The site on the adaptor protein ClpS from Rhizobium poses a mixed chemical problem. Nonpolar side chains share a helical face with lysines, and strands and an acidic tail lie nearby, so a binder must cover greasy surface while accommodating both kinds of charge. Here the binder is a nanobody, numbered sequentially rather than by an antibody scheme. Every structure and binding verdict below comes from computation, not experiment.

Target: MAENDVVLAPRVKTTPKVEKPKLYKVLLFNDDYTPREFVVMVLKYVFRADGSSAEKIMLTAHMKGSSVVAVYTKDIAETKVKEAMDLAKEAGFPLMFTAEPEE

Starting nanobody: QVQLVESGGGLVQAGGSLRLSCAASGFTLGSVDVWWYRQAPGKEREWVAAIKSGSSKAWYADSVKGRFTISRDNAKNTVYLQMNSLKPEDTAVYYCNVDLDVGRGRDESYWGQGTQVTVSA

Modelled complex:
Amino acid sequence: MAENDVVLAPRVKTTPKVEKPKLYKVLLFNDDYTPREFVVMVLKYVFRADGSSAEKIMLTAHMKGSSVVAVYTKDIAETKVKEAMDLAKEAGFPLMFTAEPEE
Amino acid sequence: QVQLVESGGGLVQAGGSLRLSCAASGFTLGSVDVWWYRQAPGKEREWVAAIKSGSSKAWYADSVKGRFTISRDNAKNTVYLQMNSLKPEDTAVYYCNVDLDVGRGRDESYWGQGTQVTVSA
Repeated sequence: MAENDVVLAPRVKTTPKVEKPKLYKVLLFNDDYTPREFVVMVLKYVFRADGSSAEKIMLTAHMKGSSVVAVYTKDIAETKVKEAMDLAKEAGFPLMFTAEPEE
Repeated sequence: QVQLVESGGGLVQAGGSLRLSCAASGFTLGSVDVWWYRQAPGKEREWVAAIKSGSSKAWYADSVKGRFTISRDNAKNTVYLQMNSLKPEDTAVYYCNVDLDVGRGRDESYWGQGTQVTVSA
């Protein structure tokens, strides 16, 4: 993702250092217990992946241990991870997502 | 320049076979996972098969399991999809796809132009 533009400086004072928003990648981790169909549903419902993308993300996690689901600002990434993990917890599955800085 | 080119499609009668090729340029195909998708008219694109980077390990959609085989020839920088026992419902444009790391843990998706497969009853 492209970096955002620099935000405003105060009028007559030294400009506060403005950091561009850090982006966070959401990772999905493979496990042996969560059904394939449930993983695809979470990716589509919480992360708005289309069906073919959701299948690719799920299978990539199976093939490599993890897969990047999406990239967001920190607050959004953390909210989406919580939503996904709450759904998994309610369904009784150990499905795991994390939010990590994209640097 | 990264490029994927599918070939080998055509018209075939039900029960027949075709072998599709996905030739890559601008990167080493053996170092990435390679995916086959297909799209029939009026339908969403669906996943068909995948082969893992650096190996012959492969996965298949249930609808093609046992009939299709994905393989890799690293010397030719090419992946193949052998399609046997073809059915009219296999009629679609077939695409190969890779994701390439463009830095900072980010991938970009690359697709070929597709190759038409038509299976007549």

Each candidate is compared with the working design, the best so far, which is initially the starting nanobody. All substitutions are in the binder.

## Candidate 1

What does Trp35→Gln/Trp59→Val/Asn97→Gln do?

Prediction: The modelled interface deteriorates sharply. In the working design, Trp35 (CDR1) rests on target Lys56, Leu59 and Met63, Trp59 (CDR2) covers target Leu59, His62 and Met63, and Asn97 (CDR3) hydrogen-bonds to target Lys56. The candidate has no reliable placement, and blame cannot be divided among its substitutions.

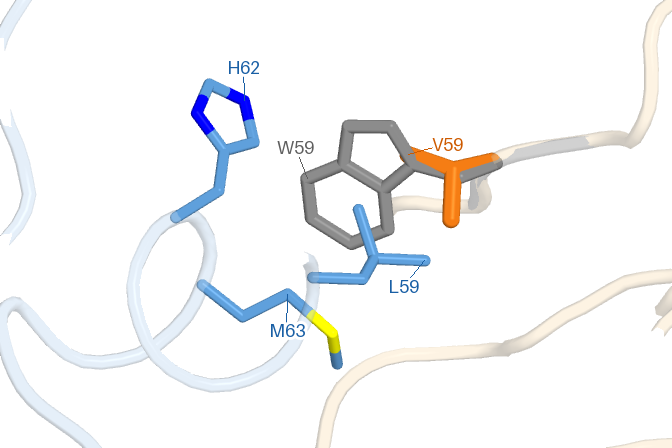
Trp59→Val, overlaid on the earlier pose, by target Leu59, His62 and Met63, with the old side chain gray, the new orange and target residues blue. Each close-up shows one of several predicted models, with close polar atoms joined by dashes; only those that persist from model to model count as bonds in the text.

## Candidate 2

How does Asp107→Trp fare in CDR3?

Prediction: It is computed to be highly unfavorable. Asp107 has no persistent target contact to lose, so the contacts do not explain why the candidate fails to dock convincingly.

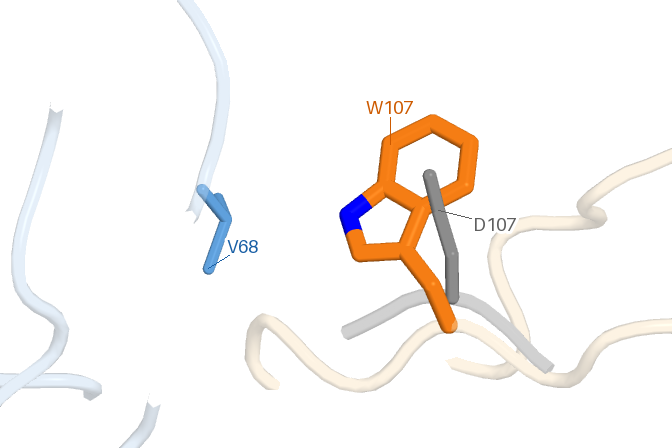
Asp107→Trp near target Val68, overlaid on the earlier pose.

## Candidate 3

What follows from Trp35→Asn alone?

Prediction: The nanobody is much less likely to bind, by the model. A small polar amide probably cannot replace the broad ring lying across target Lys56, Leu59 and Met63, and no dependable pose emerges.

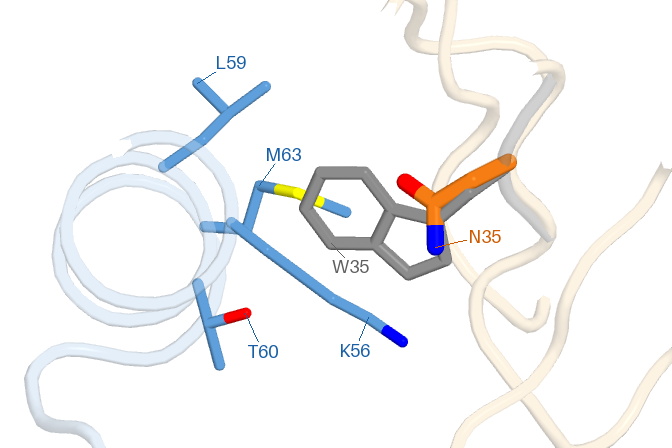
Trp35→Asn, superimposed on the earlier pose, with target Lys56, Leu59, Thr60 and Met63.

## Candidate 4

What is the effect of Asp99→Arg in CDR3?

Prediction: This is a poorer predicted binder. Asp99 forms a salt bridge with target Lys56. Arginine would trade that attraction for repulsion, a plausible reason its placement is uncertain.

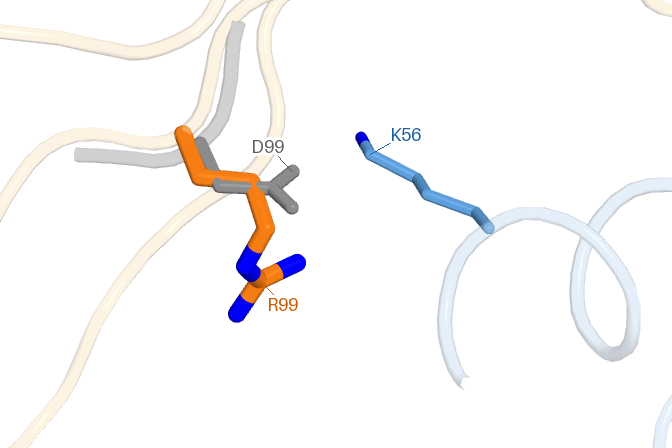
Asp99→Arg beside target Lys56, overlaid on the earlier pose.

## Candidate 5

How does Trp59→Tyr/Asn97→Trp/Arg106→Leu compare?

Prediction: The combination is computed to be strongly unfavorable. Leucine cannot keep the salt bridge from Arg106 (CDR3) to target Glu102, and tryptophan might crowd target Lys56, where Asn97 hydrogen-bonds. With no trustworthy pose and position 59 also changed, the cause stays open.

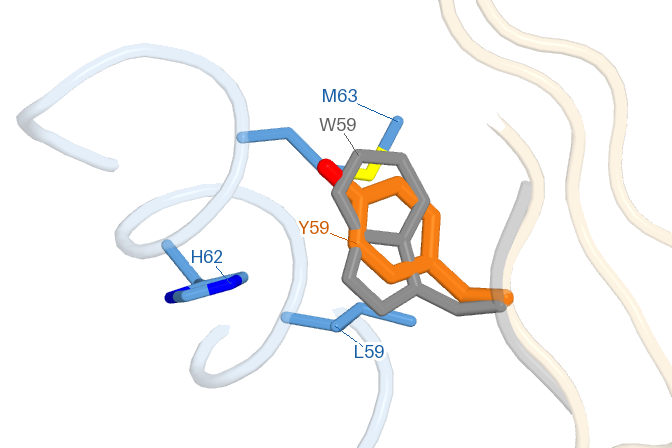
Trp59→Tyr, placed on the earlier pose, with target Leu59, His62 and Met63.

## Candidate 6

What about Trp59→Tyr/Arg106→Tyr/Ser109→Ala?

Prediction: The modelled interface deteriorates greatly. The ring over target Leu59, His62 and Met63 shrinks, and the charge facing target Glu102 disappears; Ser109 (CDR3) only grazes target Lys56. Docking is uncertain, and no single substitution can be blamed.

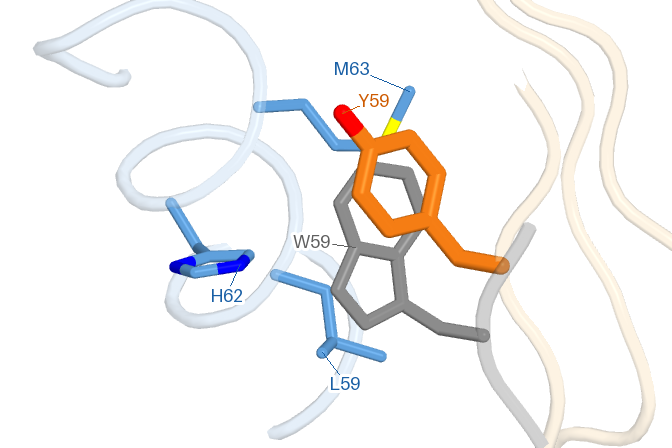
Trp59→Tyr with target Leu59, His62 and Met63.

## Candidate 7

Where does Asp33→Tyr/Lys52→Tyr/Trp59→Asp lead?

Prediction: It gives a far poorer predicted binder. Asp33 (CDR1) ordinarily forms a salt bridge with target Lys64, and Lys52 (CDR2) hydrogen-bonds to the backbone of target Met63. Both are replaced, while Asp59 would bring charge to a largely nonpolar patch. Any of these could explain the lack of a settled pose.

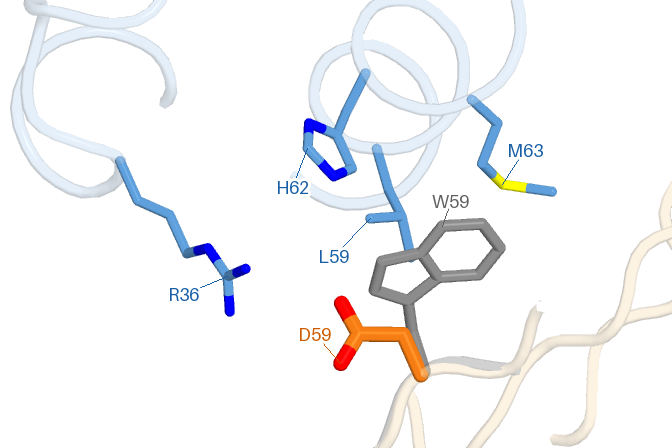
Trp59→Asp, overlaid on the earlier pose, with target Arg36, Leu59, His62 and Met63.

## Candidate 8

What does Trp35→Phe change?

Prediction: Binding is less likely, by the model, though the setback is smaller than with asparagine. Phenylalanine stays aromatic but yields no reliable pose, suggesting that spanning target Lys56, Leu59 and Met63 takes tryptophan's larger ring system.

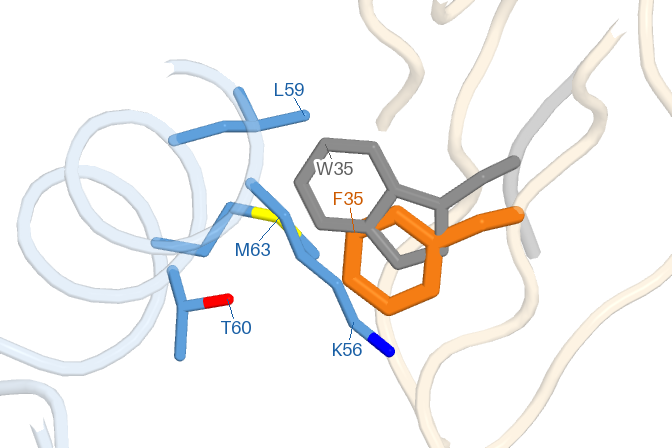
Trp35→Phe with target Lys56, Leu59, Thr60 and Met63.

## Candidate 9

How does Asp33→Ser fare?

Prediction: It is computed to be very unfavorable. Asp33 touches target Met63 and pairs with target Lys64. Serine is polar but shorter and neutral, so the missing salt bridge may be why no clear binding mode appears.

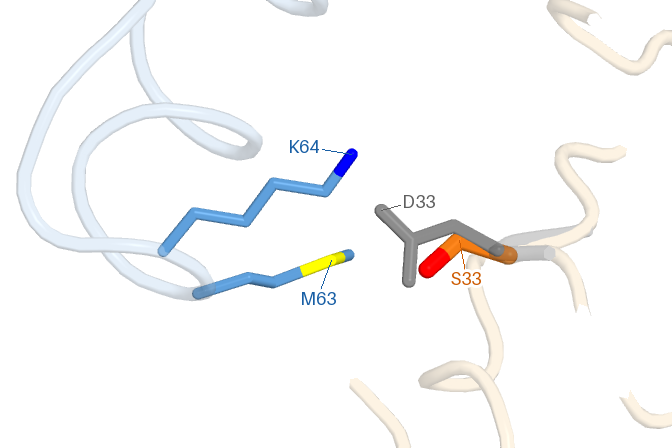
Asp33→Ser beside target Met63 and Lys64.

## Candidate 10

What results from Ser53→Gly/Val102→Thr/Arg106→Val?

Prediction: The modelled interface deteriorates markedly. Binder Ser53 (CDR2) and Val102 (CDR3) have no lasting target contacts, whereas Arg106 pairs with target Glu102. Losing that pair could contribute to the uncertain docking, but so could altered loop shapes.

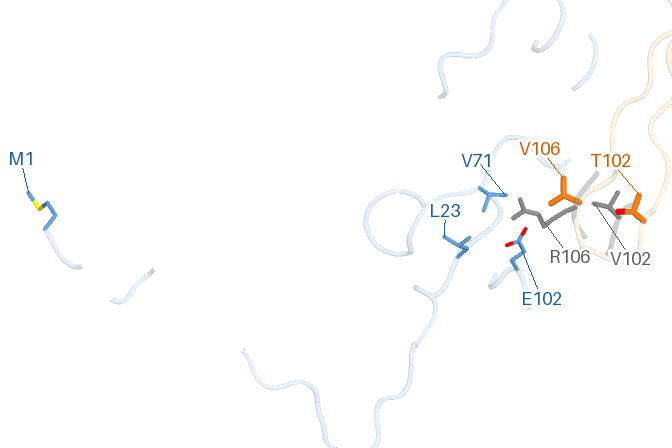
Arg106→Val and Val102→Thr with target Met1, Leu23, Val71 and Glu102.

## Candidate 11

What happens with Asp99→Phe?

Prediction: The result is a much poorer predicted binder. Phenylalanine cannot form a salt bridge with target Lys56, and no convincing pose is found. Taken with the arginine result, this suggests that position 99 needs its negative charge.

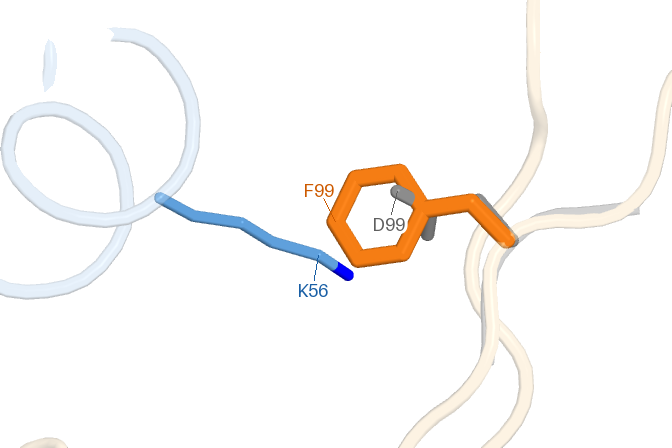
Asp99→Phe near target Lys56, superimposed on the earlier pose.

## Candidate 12

What does Trp59→Ile do?

Prediction: The modelled interface improves, and this becomes the working design. Isoleucine still covers target Leu59, His62 and Met63. Binder Asp33 now also packs against target Lys64, and binder Ala50 (CDR2) against target Met63. Meanwhile, Lys52 loses its backbone hydrogen bond and Arg106 lets go of target Glu102, so neither interaction is indispensable here. A compact nonpolar side chain may let the nanobody sit more snugly on the helix.

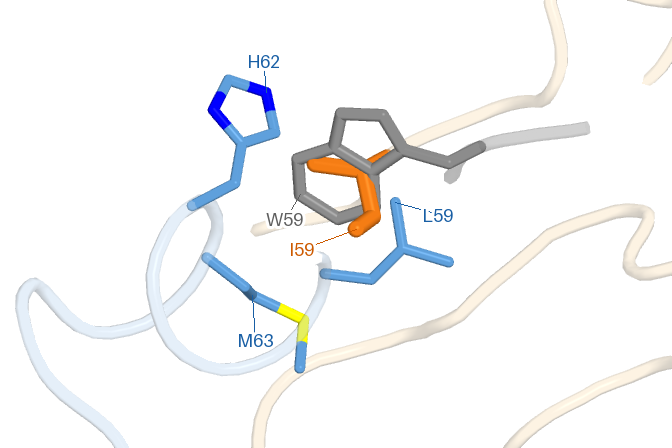
Trp59→Ile with target Leu59, His62 and Met63.

## Candidate 13

How does Trp35→Thr/Ala50→Ser/Gly105→Leu compare?

Prediction: By the model, it is far less likely to bind. Trp35 and Ala50 both touch target Met63, while Gly105 (CDR3) just brushes target Glu102. The pose is unresolved. Earlier results make the loss of Trp35 a suspect, although this candidate does not isolate it.

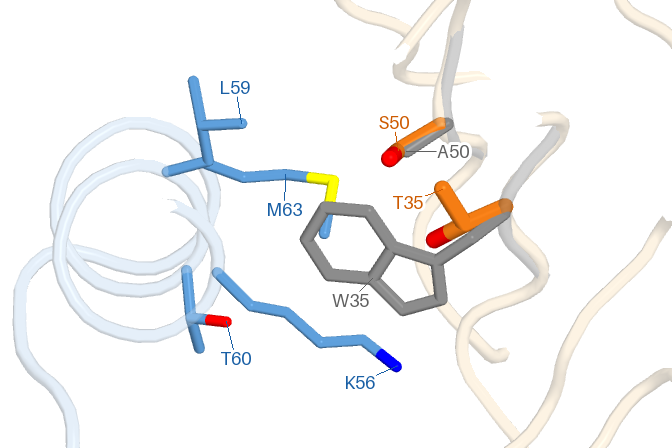
Trp35→Thr and Ala50→Ser, overlaid on the earlier pose, with target Lys56, Leu59, Thr60 and Met63.

## Candidate 14

What is the effect of Lys52→Glu?

Prediction: This is a far better predicted binder, and the substitution joins Ile59 in the working design. Lys52 only rests against target Met63. Glutamate keeps that contact, reaches target Lys64 and forms a salt bridge with it. The gain probably comes from replacing a positive charge near that lysine with a second acidic partner, alongside Asp33.

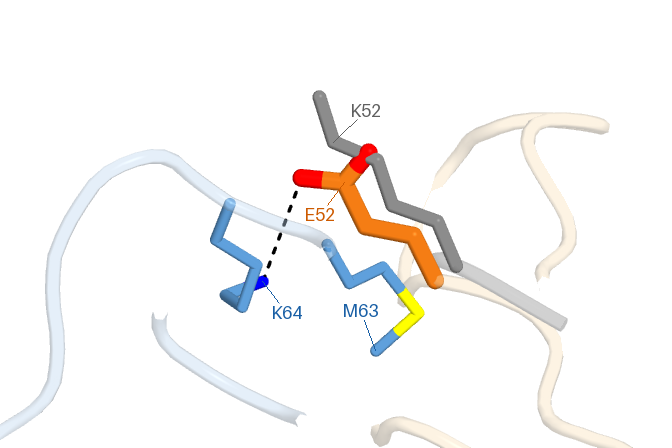
Lys52→Glu with target Met63 and Lys64.

## Candidate 15

What follows from Asp101→Pro/Gly105→Asp/Asp107→Trp in CDR3?

Prediction: The set is computed to be favorable, and all three substitutions are carried forward. None of the replaced residues holds a consistent target contact. Now Trp107 lies against target Val68, and Asp105 touches target Lys25 and Glu102, despite sharing the latter's charge. Binder Arg104 gains contacts with target Glu102 and Glu103. Pro101 stays off the target but may stiffen the loop.

The wider footprint could explain the gain, but no one substitution earns the credit. Asp107→Trp alone was highly unfavorable in the starting nanobody, so its effect appears to depend on context.

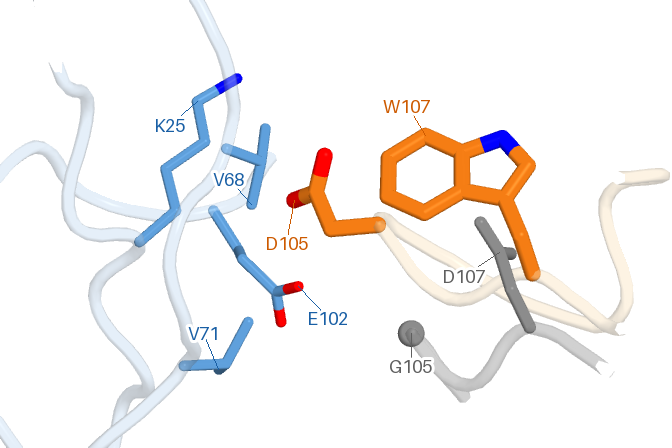
Gly105→Asp and Asp107→Trp with target Lys25, Val68, Val71 and Glu102.

## Candidate 16

What about Ala50→Glu/Asn97→Tyr/Arg104→Phe?

Prediction: The modelled interface deteriorates severely. Ala50 sits against target Met63, Asn97 hydrogen-bonds to target Lys56, and Arg104 contacts the acidic tail, hydrogen-bonding to the backbone of target Glu103. Each replacement could disturb its site, and without a credible pose their effects cannot be separated.

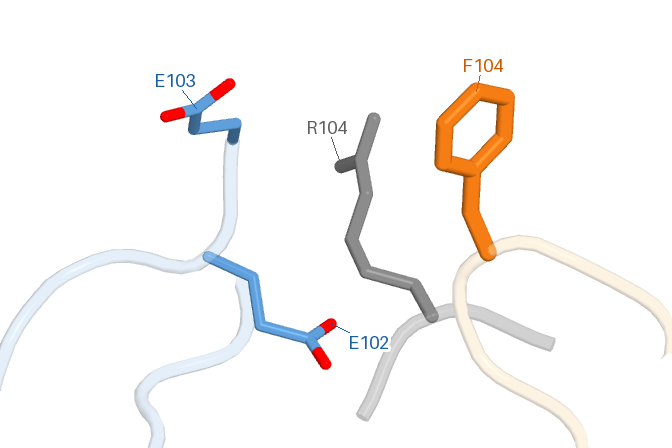
Arg104→Phe, placed on the earlier pose, with target Glu102 and Glu103.

## Candidate 17

How does Asp33→Ser fare with Glu52 present?

Prediction: It is again computed to be strongly unfavorable. Asp33 packs against target Met63 and Lys64 and forms a salt bridge with the lysine. The serine variant docks unreliably, implying that Glu52 cannot stand in for the aspartate.

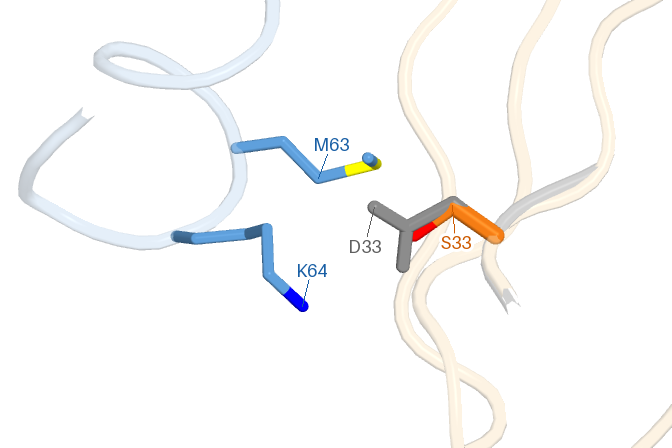
Asp33→Ser, overlaid on the earlier pose, beside target Met63 and Lys64.

## The resulting design

The best design overall is candidate 15, carrying Lys52→Glu/Trp59→Ile/Asp101→Pro/Gly105→Asp/Asp107→Trp. It is a far better predicted binder than the starting nanobody, with a confidently modelled interface.

Final nanobody: QVQLVESGGGLVQAGGSLRLSCAASGFTLGSVDVWWYRQAPGKEREWVAAIESGSSKAIYADSVKGRFTISRDNAKNTVYLQMNSLKPEDTAVYYCNVDLPVGRDRWESYWGQGTQVTVSA

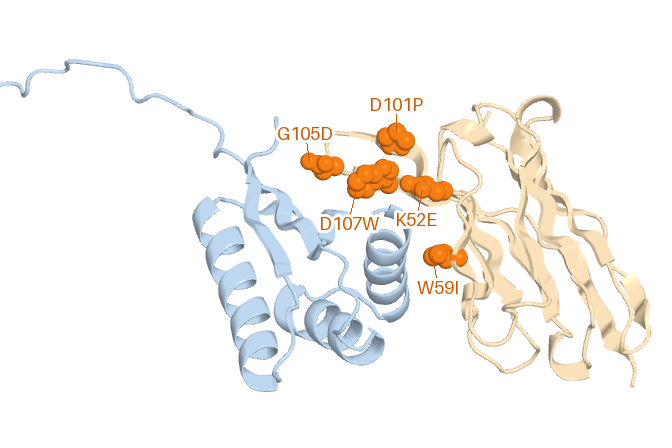
The final complex, with the target pale blue, the binder pale orange and side chains that differ from the start as orange spheres.

## What this target wants

The predictions favor nonpolar cover over target Leu59 and Met63: a full tryptophan at binder position 35 and a compact isoleucine at 59, supported by Trp47 and Ala50. They favor acids facing the flanking lysines, with Asp33 and Glu52 at target Lys64 and Asp99 at target Lys56, where Asn97 adds a hydrogen bond. Binder Lys57 also hydrogen-bonds to the backbone of target Met63.

Beyond the helix, the model favors a CDR3 that brings Arg104 to the acidic tail, Asp105 to target Lys25 and Trp107 to target Val68, though the evidence supports this arrangement only as a whole. The predictions argue against shrinking Trp35, removing the charge of Asp33 or Asp99, and placing positive side chains opposite target Lys56 or Lys64.